User: How does the starting minibinder sit on its target, small ribosomal subunit protein bS6?

Target: MRDYELTLVISPDLGSEETKTLLTKIKKIVEEPKGKVTKTNEWGRKDLAYPIAKKQVGYFVLLEINLPEDQPKEIERKLKLEEGILRFLLVKAEKPASAKVKANKGGENVSQVFK

Starting design: MSERERLEIAREVLAQRIARESGIMPASVLRDVVREARRRAGTDDRETFRRATVEVVEEARRRQ

The two are predicted to dock like this:
Amino acid sequence: MRDYELTLVISPDLGSEETKTLLTKIKKIVEEPKGKVTKTNEWGRKDLAYPIAKKQVGYFVLLEINLPEDQPKEIERKLKLEEGILRFLLVKAEKPASAKVKANKGGENVSQVFK
Amino acid sequence: MSERERLEIAREVLAQRIARESGIMPASVLRDVVREARRRAGTDDRETFRRATVEVVEEARRRQ
């Protein structure tokens, strides 16, 4: 089991009830492989720095989750099928108390995510 | 502004730009984005830091 942070950018076209239904479905997707949603942070509507599907606003939610280490790819696959999710980002969470070990050289790490 | 807040801004900006097929991001990438954005911003102003973050992410994207 490992901690991850899932950032969701949800379509602003969904109404309040549709958004709640989508979030419930996403939480079930996480829980299906015996995962757990440990914290939900609804950041709310935010102006997009980059237009997505001609939208200028997105509804942002951060989920702190715990998953078996072999499940993140399957979670991503299921999330890609949800039309209400404009974008999502799954990040391996880092333990806050761990030493600041910088395994990678600076400058090149950011470029790797766009390969 | 706290380190957690900076990491949240980095996640916000990266989430908008990352293709849906990009896979799992290591936490070190977020830290590198924050480090470079702080260097550019020079201050703790939230809007200046967010703008710097956008620049860092966009420059990295263009290098593909």
């Amino acid at each position: 089991m490992r901690d991850y942070e899932l950032t969701l950018v949800i379509s602003p076209d969904l109404g309040s009830e549709e958004t709640k239904t989508l979030l419930t479905k996403i939480k079930k997707i996480v829980e299906e492989p015996k995962g757990k949603v440990t914290k939900t942070n609804e950041w709310g509507r935010k102006d997009l720095a980059y237009p997505i599907a001609k939208k200028q606003v997105g509804y942002f939610v951060l989920l702190e989750i715990n998953l078996p280490e072999d499940q993140p790819k399957e979670i991503e696959r299921k999330l890609k099928l949800e039309e209400g999710i404009l974008r999502f980002l799954l990040v391996k969470a880092e333990k806050p108390a761990s030493a600041k070990v910088k395994a990678n050289k600076g400058g090149e790490n950011v470029s790797q995510v766009f390969k | 502004m706290s380190e957690r807040e900076r990491l949240e801004i980095a996640r916000e900006v990266l989430a908008q730009r990352i293709a849906r097929e990009s896979g799992i991001m290591p936490a070190s990438v977020l830290r590198d984005v924050v480090r470079e954005a702080r260097r550019r911003a020079g201050t703790d102003d939230r809007e200046t830091f967010r703008r710097a973050t956008v620049e860092v992410v966009e420059e990295a994207r263009r290098r593909q």

Expert: Its first helix lies across the target's sheet, near W43, F60 and L89, with binder Q16 reaching the target's L48 to I52 loop. Binder M25 pairs backbones with target L90 and K92, while the other two helices meet the target's tail around V113 and F114. All structures and binding outcomes here are computed, not measured.

User: Would the binder mutations E8R/R20N be a step backward?

Expert: No, a predicted step forward, and this becomes the running best. Binder R8 rests on target W43 as the glutamate did, despite the like charge of target K46 nearby. In the loop, N20 gives up arginine's hydrogen bonds to the target backbone at L79, K80 and E82. These contacts don't explain the gain.

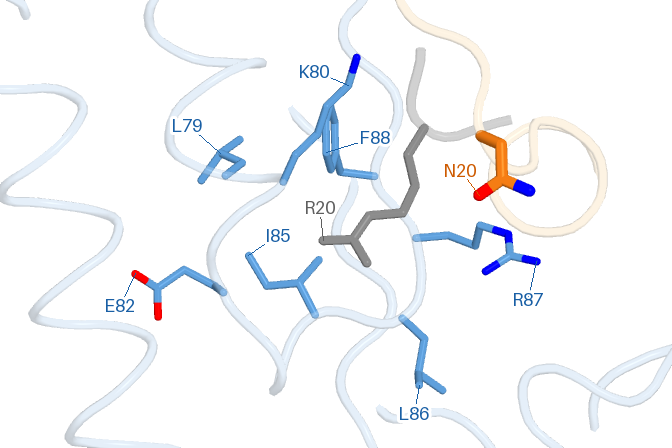
R20N near target L79, K80 and E82, with the old side chain gray, the new one orange and target residues blue. These views use one predicted model apiece and draw its polar contacts as dashes; the text follows the consensus of the predictions, so the two can differ.

User: Is R8I/Q16F/R17W likely to be harmful to binding?

Expert: Yes, it is predicted to be harmful. Binder positions 8 and 17 still touch target W43 and Y50, respectively. F16 lies against the target loop but lacks glutamine's hydrogen bonds to the A49 and Y50 backbone, which may be the cost.

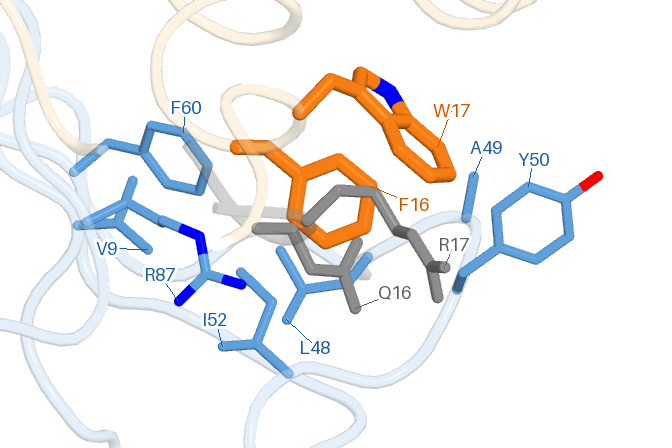
Q16F and R17W beside target L48, A49, Y50 and I52.

User: Does R8F/I24W/M25Y favour binding or disfavour it?

Expert: The prediction strongly disfavours it. Binder W24 still meets target Y4, P72 and K92, and Y25 keeps the backbone pairing. In the first helix, though, E12 loses target W43 and A15 loses target T7. Three new aromatic rings may be too bulky for close seating.

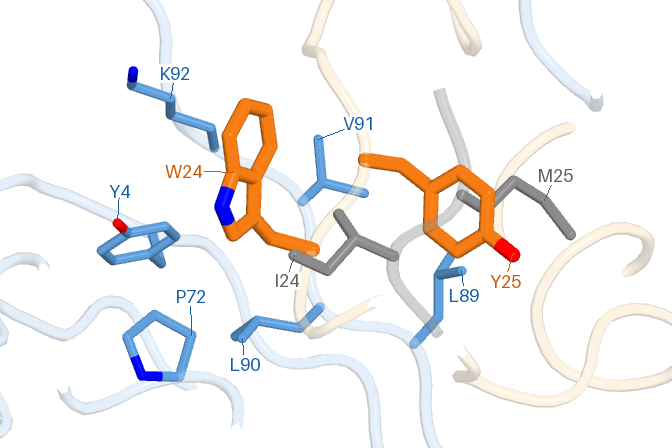
I24W and M25Y with target Y4, P72, L89, V91 and K92.

User: Does the E12K/R17I/A27V variant hold onto the target as well as before?

Expert: No, it is predicted to hold on far less well, with no reliable placement. Binder E12 lies against target W43, K46 and F60, so a lysine there could repel K46, although the other mutations may contribute.

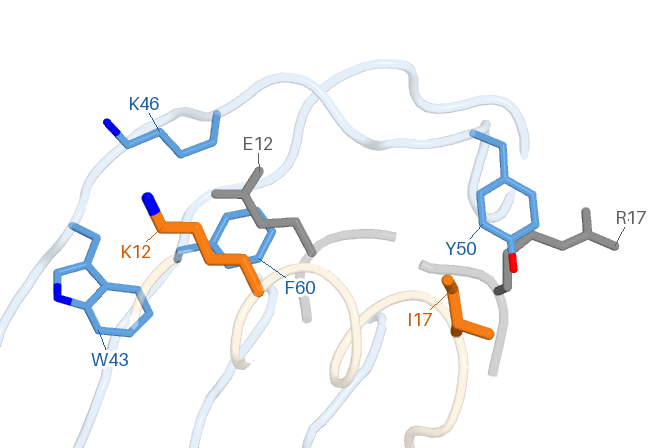
E12K and R17I with target W43, K46, Y50 and F60.

User: Is binding gained or reduced with I18R/A19G/D32A?

Expert: Gained, in the prediction, making this the running best. Where isoleucine had no lasting contact, binder R18 hydrogen-bonds to the backbone of target V113 and leans on F114. Binder A32 now meets target N109, G19 grazes target R87 and F88, and E12 gains a salt bridge with target K46. A better grip on the tail plausibly helps.

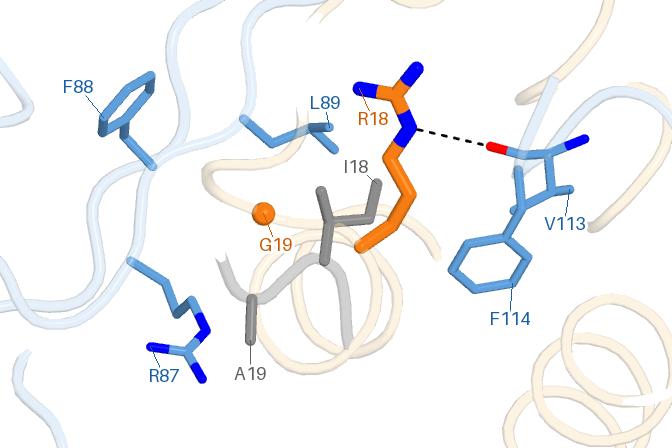
I18R and A19G near target R87, F88, V113 and F114, with the old binder laid onto the new pose.

User: Sort G23Y/R63F into one of three bins: stronger binder, weaker binder, or no change.

Expert: A weaker binder, as modelled. Binder Y23 only brushes target E76, L90 and V113, and position 63 stays off the interface. Losing a flexible loop glycine could matter, but the contacts offer no clear cause.

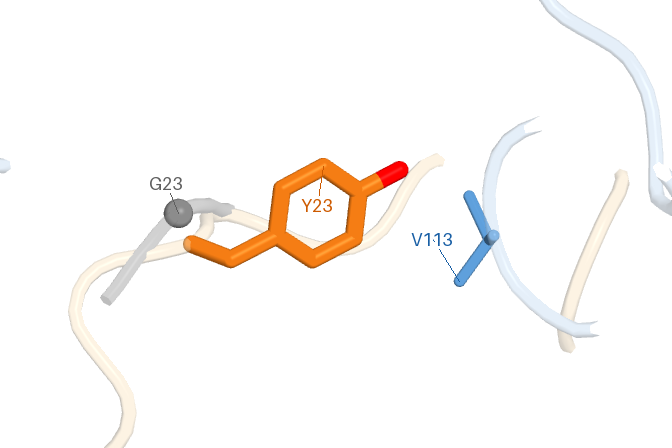
G23Y with target V113.

User: Would R11V/Q16L/M25R set the binder back?

Expert: Yes, predicted binding worsens greatly, and no convincing complex forms. Valine cannot keep binder R11's salt bridge with target E5, nor leucine Q16's side-chain hydrogen bonds, and R25 brings charge to a largely nonpolar patch. Any of these could be responsible.

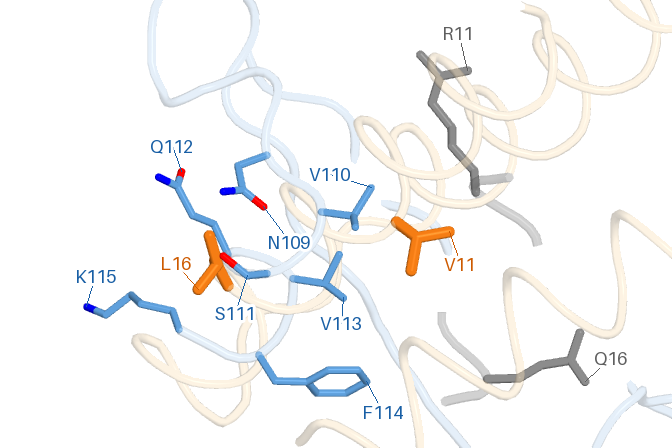
Q16L and R11V with target N109 to K115, the variant laid onto the earlier design's pose.

User: Is Q16W/R31Q likely to hurt binding?

Expert: Yes, severely, according to the prediction, which finds no dependable pose. Tryptophan may be too large for binder Q16's place among target L48, Y50, I52 and F60, and Q31 cannot keep arginine's salt bridge with target E94.

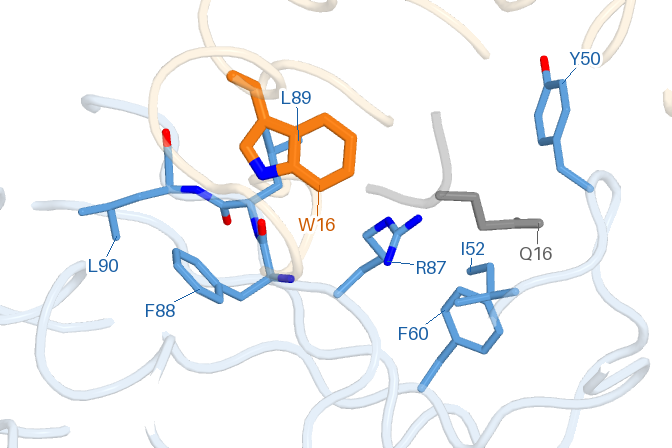
Q16W near target Y50, I52, F60 and R87, the variant laid onto the earlier design's pose.

User: Does R11N/A15V/M25L favour binding or work against it?

Expert: It favours predicted binding and becomes the running best. Binder A15 touched only target T7, whereas V15 also reaches V9, F60, R87, F88 and L89, suggesting that it fills a mostly hydrophobic hollow. Binder N11 trades the salt bridge with target E5 for a hydrogen bond to T7, and L25 keeps the backbone pairing while resting on target V91.

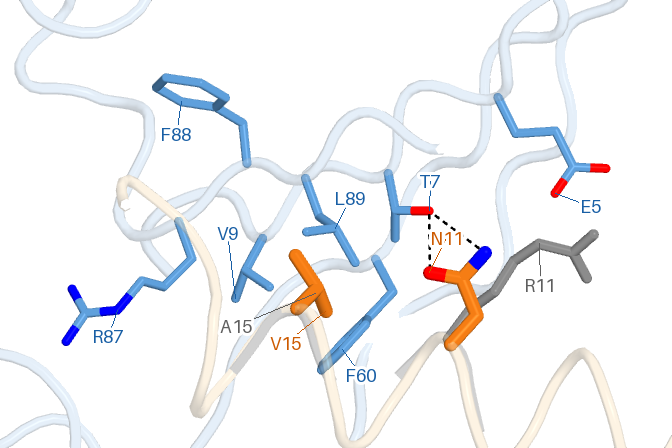
A15V and R11N among target E5, T7, V9, F60 and L89.

User: Does E12M/R18F/V54H hold on as well as the running best?

Expert: No, its modelled hold is weaker. Binder M12 keeps glutamate's neighbours but loses the salt bridge with target K46. F18 stays on target F114 without the hydrogen bond to V113, and H54 only skims target A49. The lost polar bonds are plausible causes.

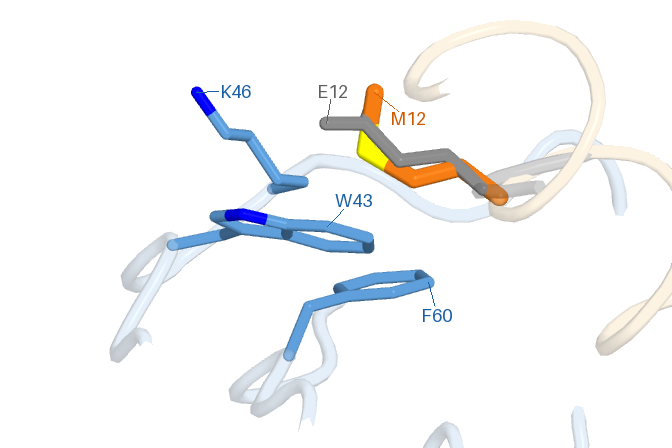
E12M with target W43, K46 and F60.

User: Is binding gained or reduced with A27V/R35E/R61D?

Expert: Sharply reduced, the prediction says. Binder V27 keeps its backbone bond to target K92 and adds contact with V91. However, E35 loses arginine's hydrogen bond to the target E108 backbone, and D61 hardly reaches target F114. The tail seems less well held, perhaps also because new acids approach E108.

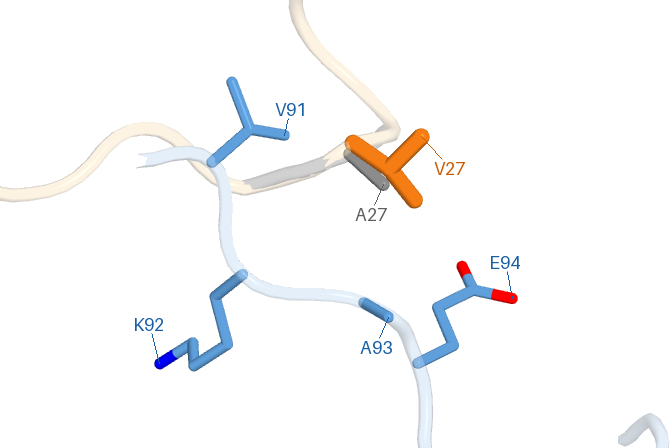
A27V beside target V91 to E94.

User: Where does R17V/R18F/G23T belong: stronger, weaker or no change?

Expert: No appreciable predicted change, so the running best stays. Binder V17 keeps target Y50 but loses F114, F18 again drops the bond to target V113, and T23 makes only glancing contacts. Unless gains elsewhere compensate, R18's bond is dispensable, which points toward E12M or V54H in the earlier trial with R18F.

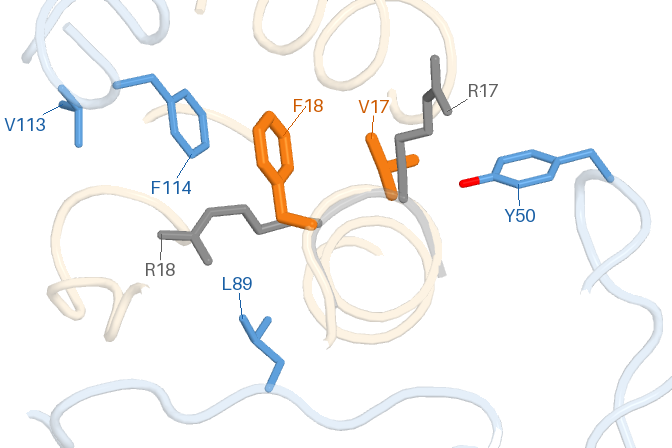
R18F and R17V with target Y50, V113 and F114.

User: Would Q16H/S28E/A32E be a step backward?

Expert: Yes, a large predicted one, leaving no trustworthy pose. Histidine may not reproduce binder Q16's hydrogen bond to the target A49 backbone. Binder S28 hydrogen-bonds to target E108 and A32 touches N109, so glutamates there could repel that acidic stretch.

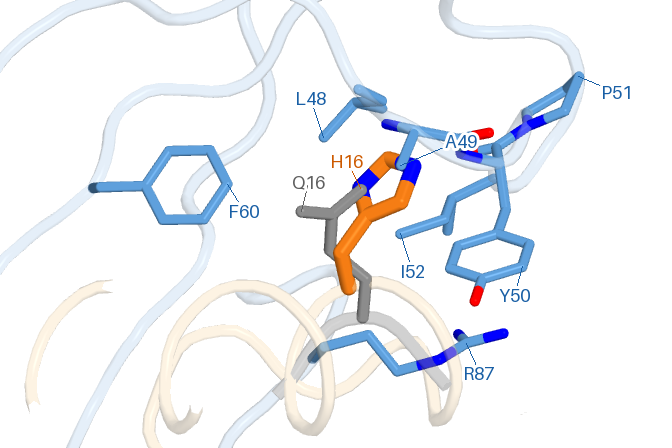
Q16H near target L48 to I52, the variant laid onto the earlier design's pose.

User: Is R8M/Q16I/A32E likely to harm binding?

Expert: Yes, heavy harm is expected, and the binder again finds no settled position. Isoleucine has no side-chain group to bond with the target loop's backbone. Every replacement of binder Q16 so far accompanies a predicted loss, though always alongside other mutations, here including A32E again.

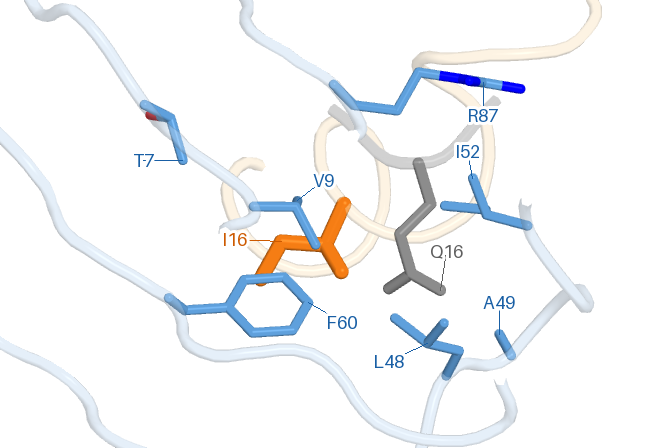
Q16I near target L48, A49, I52 and F60, the variant laid onto the earlier design's pose.

User: Does R8I/A27L/Q64M favour binding or disfavour it?

Expert: It strongly disfavours modelled binding. The pose shifts: binder position 8 moves from target W43 to L89, N11 loses its bond to target T7, and E12 leaves target W43 and K46. L27 stays beside target K92, while M64 lets go of target F114. The displaced first helix probably matters, but its trigger is unclear.

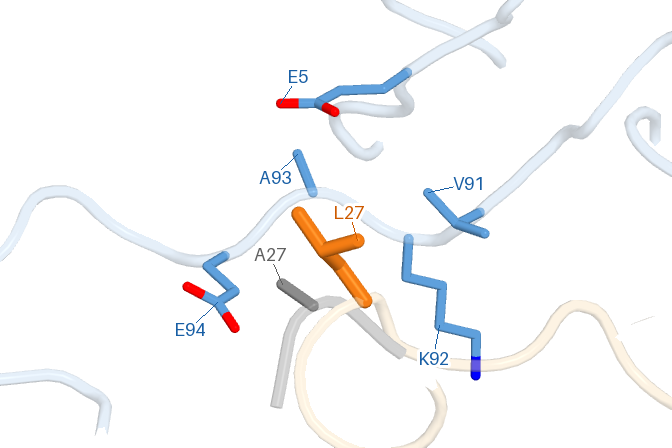
A27L with target E5 and V91 to E94.

User: Does the E12I/N20P/L30A variant still hold on as well?

Expert: No, far less well in the prediction. Binder I12 forfeits the salt bridge with target K46. In the running best, N20 hydrogen-bonds to the backbone of target L86 and F88, and proline, with no hydrogen to donate, loses these bonds. Both losses probably outweigh binder A30's faint contact with target V91.

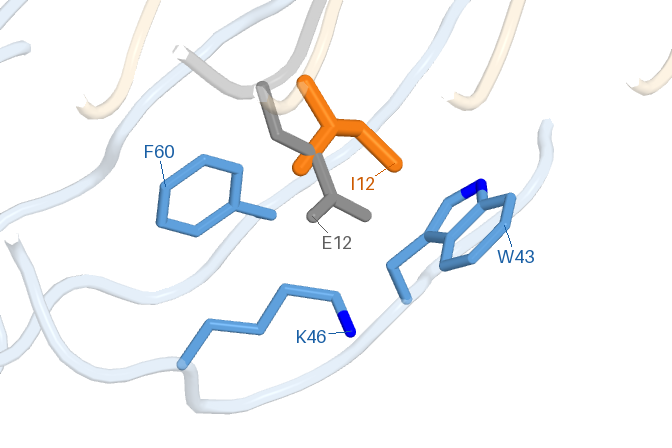
E12I with target W43, K46 and F60.

User: Is binding gained or reduced with R17Y/V29I/E58Y?

Expert: Predicted binding is greatly reduced, with no credible pose. Binder R17 and E58 both touch target Y50, E58 through a hydrogen bond, so two tyrosines might crowd it. Binder V29, against target E108, Q112 and V113, may also have little room to grow.

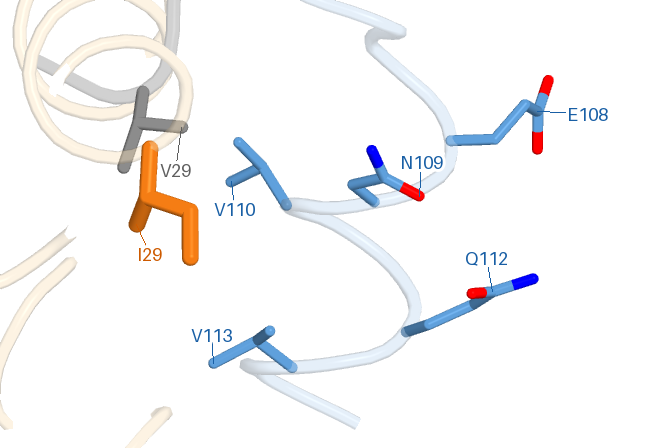
V29I with target E108, Q112 and V113.

User: Sort R18Y/V57L: stronger, weaker or no change.

Expert: A much weaker predicted binder. Binder Y18 touches target V113 and F114 without arginine's hydrogen bond, L57 only grazes F114, and R17 loses it. Since phenylalanine at 18 can be tolerated, the added hydroxyl or the larger residue at 57 may be unsettling the tail.

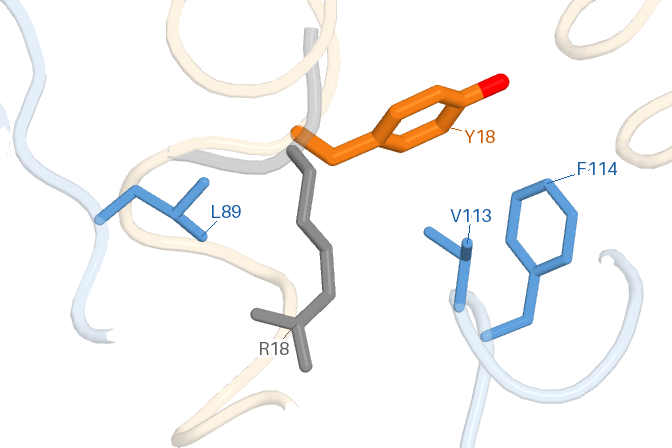
R18Y with target L89, V113 and F114.

User: Which design comes out best, and what does this target want?

Expert: The best carries E8R/R11N/A15V/I18R/A19G/R20N/M25L/D32A and is predicted to bind far better than the start, with a confidently modelled interface.

Final design: MSERERLRIANEVLVQRRGNESGILPASVLRAVVREARRRAGTDDRETFRRATVEVVEEARRRQ

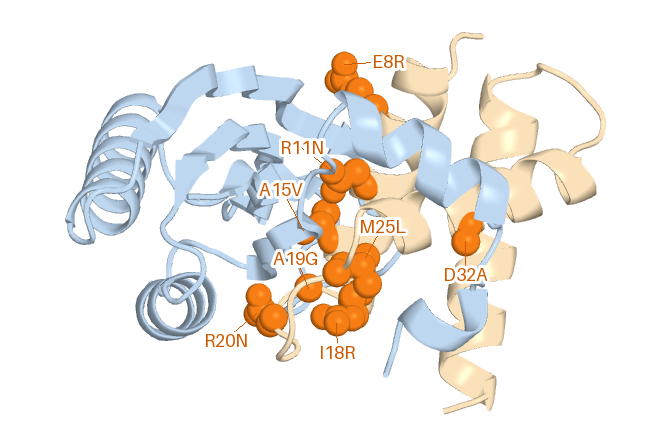
The whole final complex, target pale blue and binder pale orange, with side chains that differ from the start as orange spheres.

No mutation is tested alone, so each assignment is an inference. On the binder's first helix, the predictions favour a small polar residue at 11 for target T7, an acid at 12 for K46, a compact hydrophobe at 15 for the hollow by V9 and F60, and glutamine at 16 for the A49 backbone.

In the binder's loop, they favour asparagine at 20 to bond with the backbone of target L86 and F88, and aliphatic residues at 24 and 25 along the target's L90 to K92 strand. The target's tail suits small residues at binder 28, 29, 32 and 57, and arginines at 18, 35 and 61, though 18 can accept phenylalanine.

The predictions argue against replacing binder E12 or Q16, enlarging A27, adding acids near target E108, and introducing several bulky aromatics where smaller side chains already fit.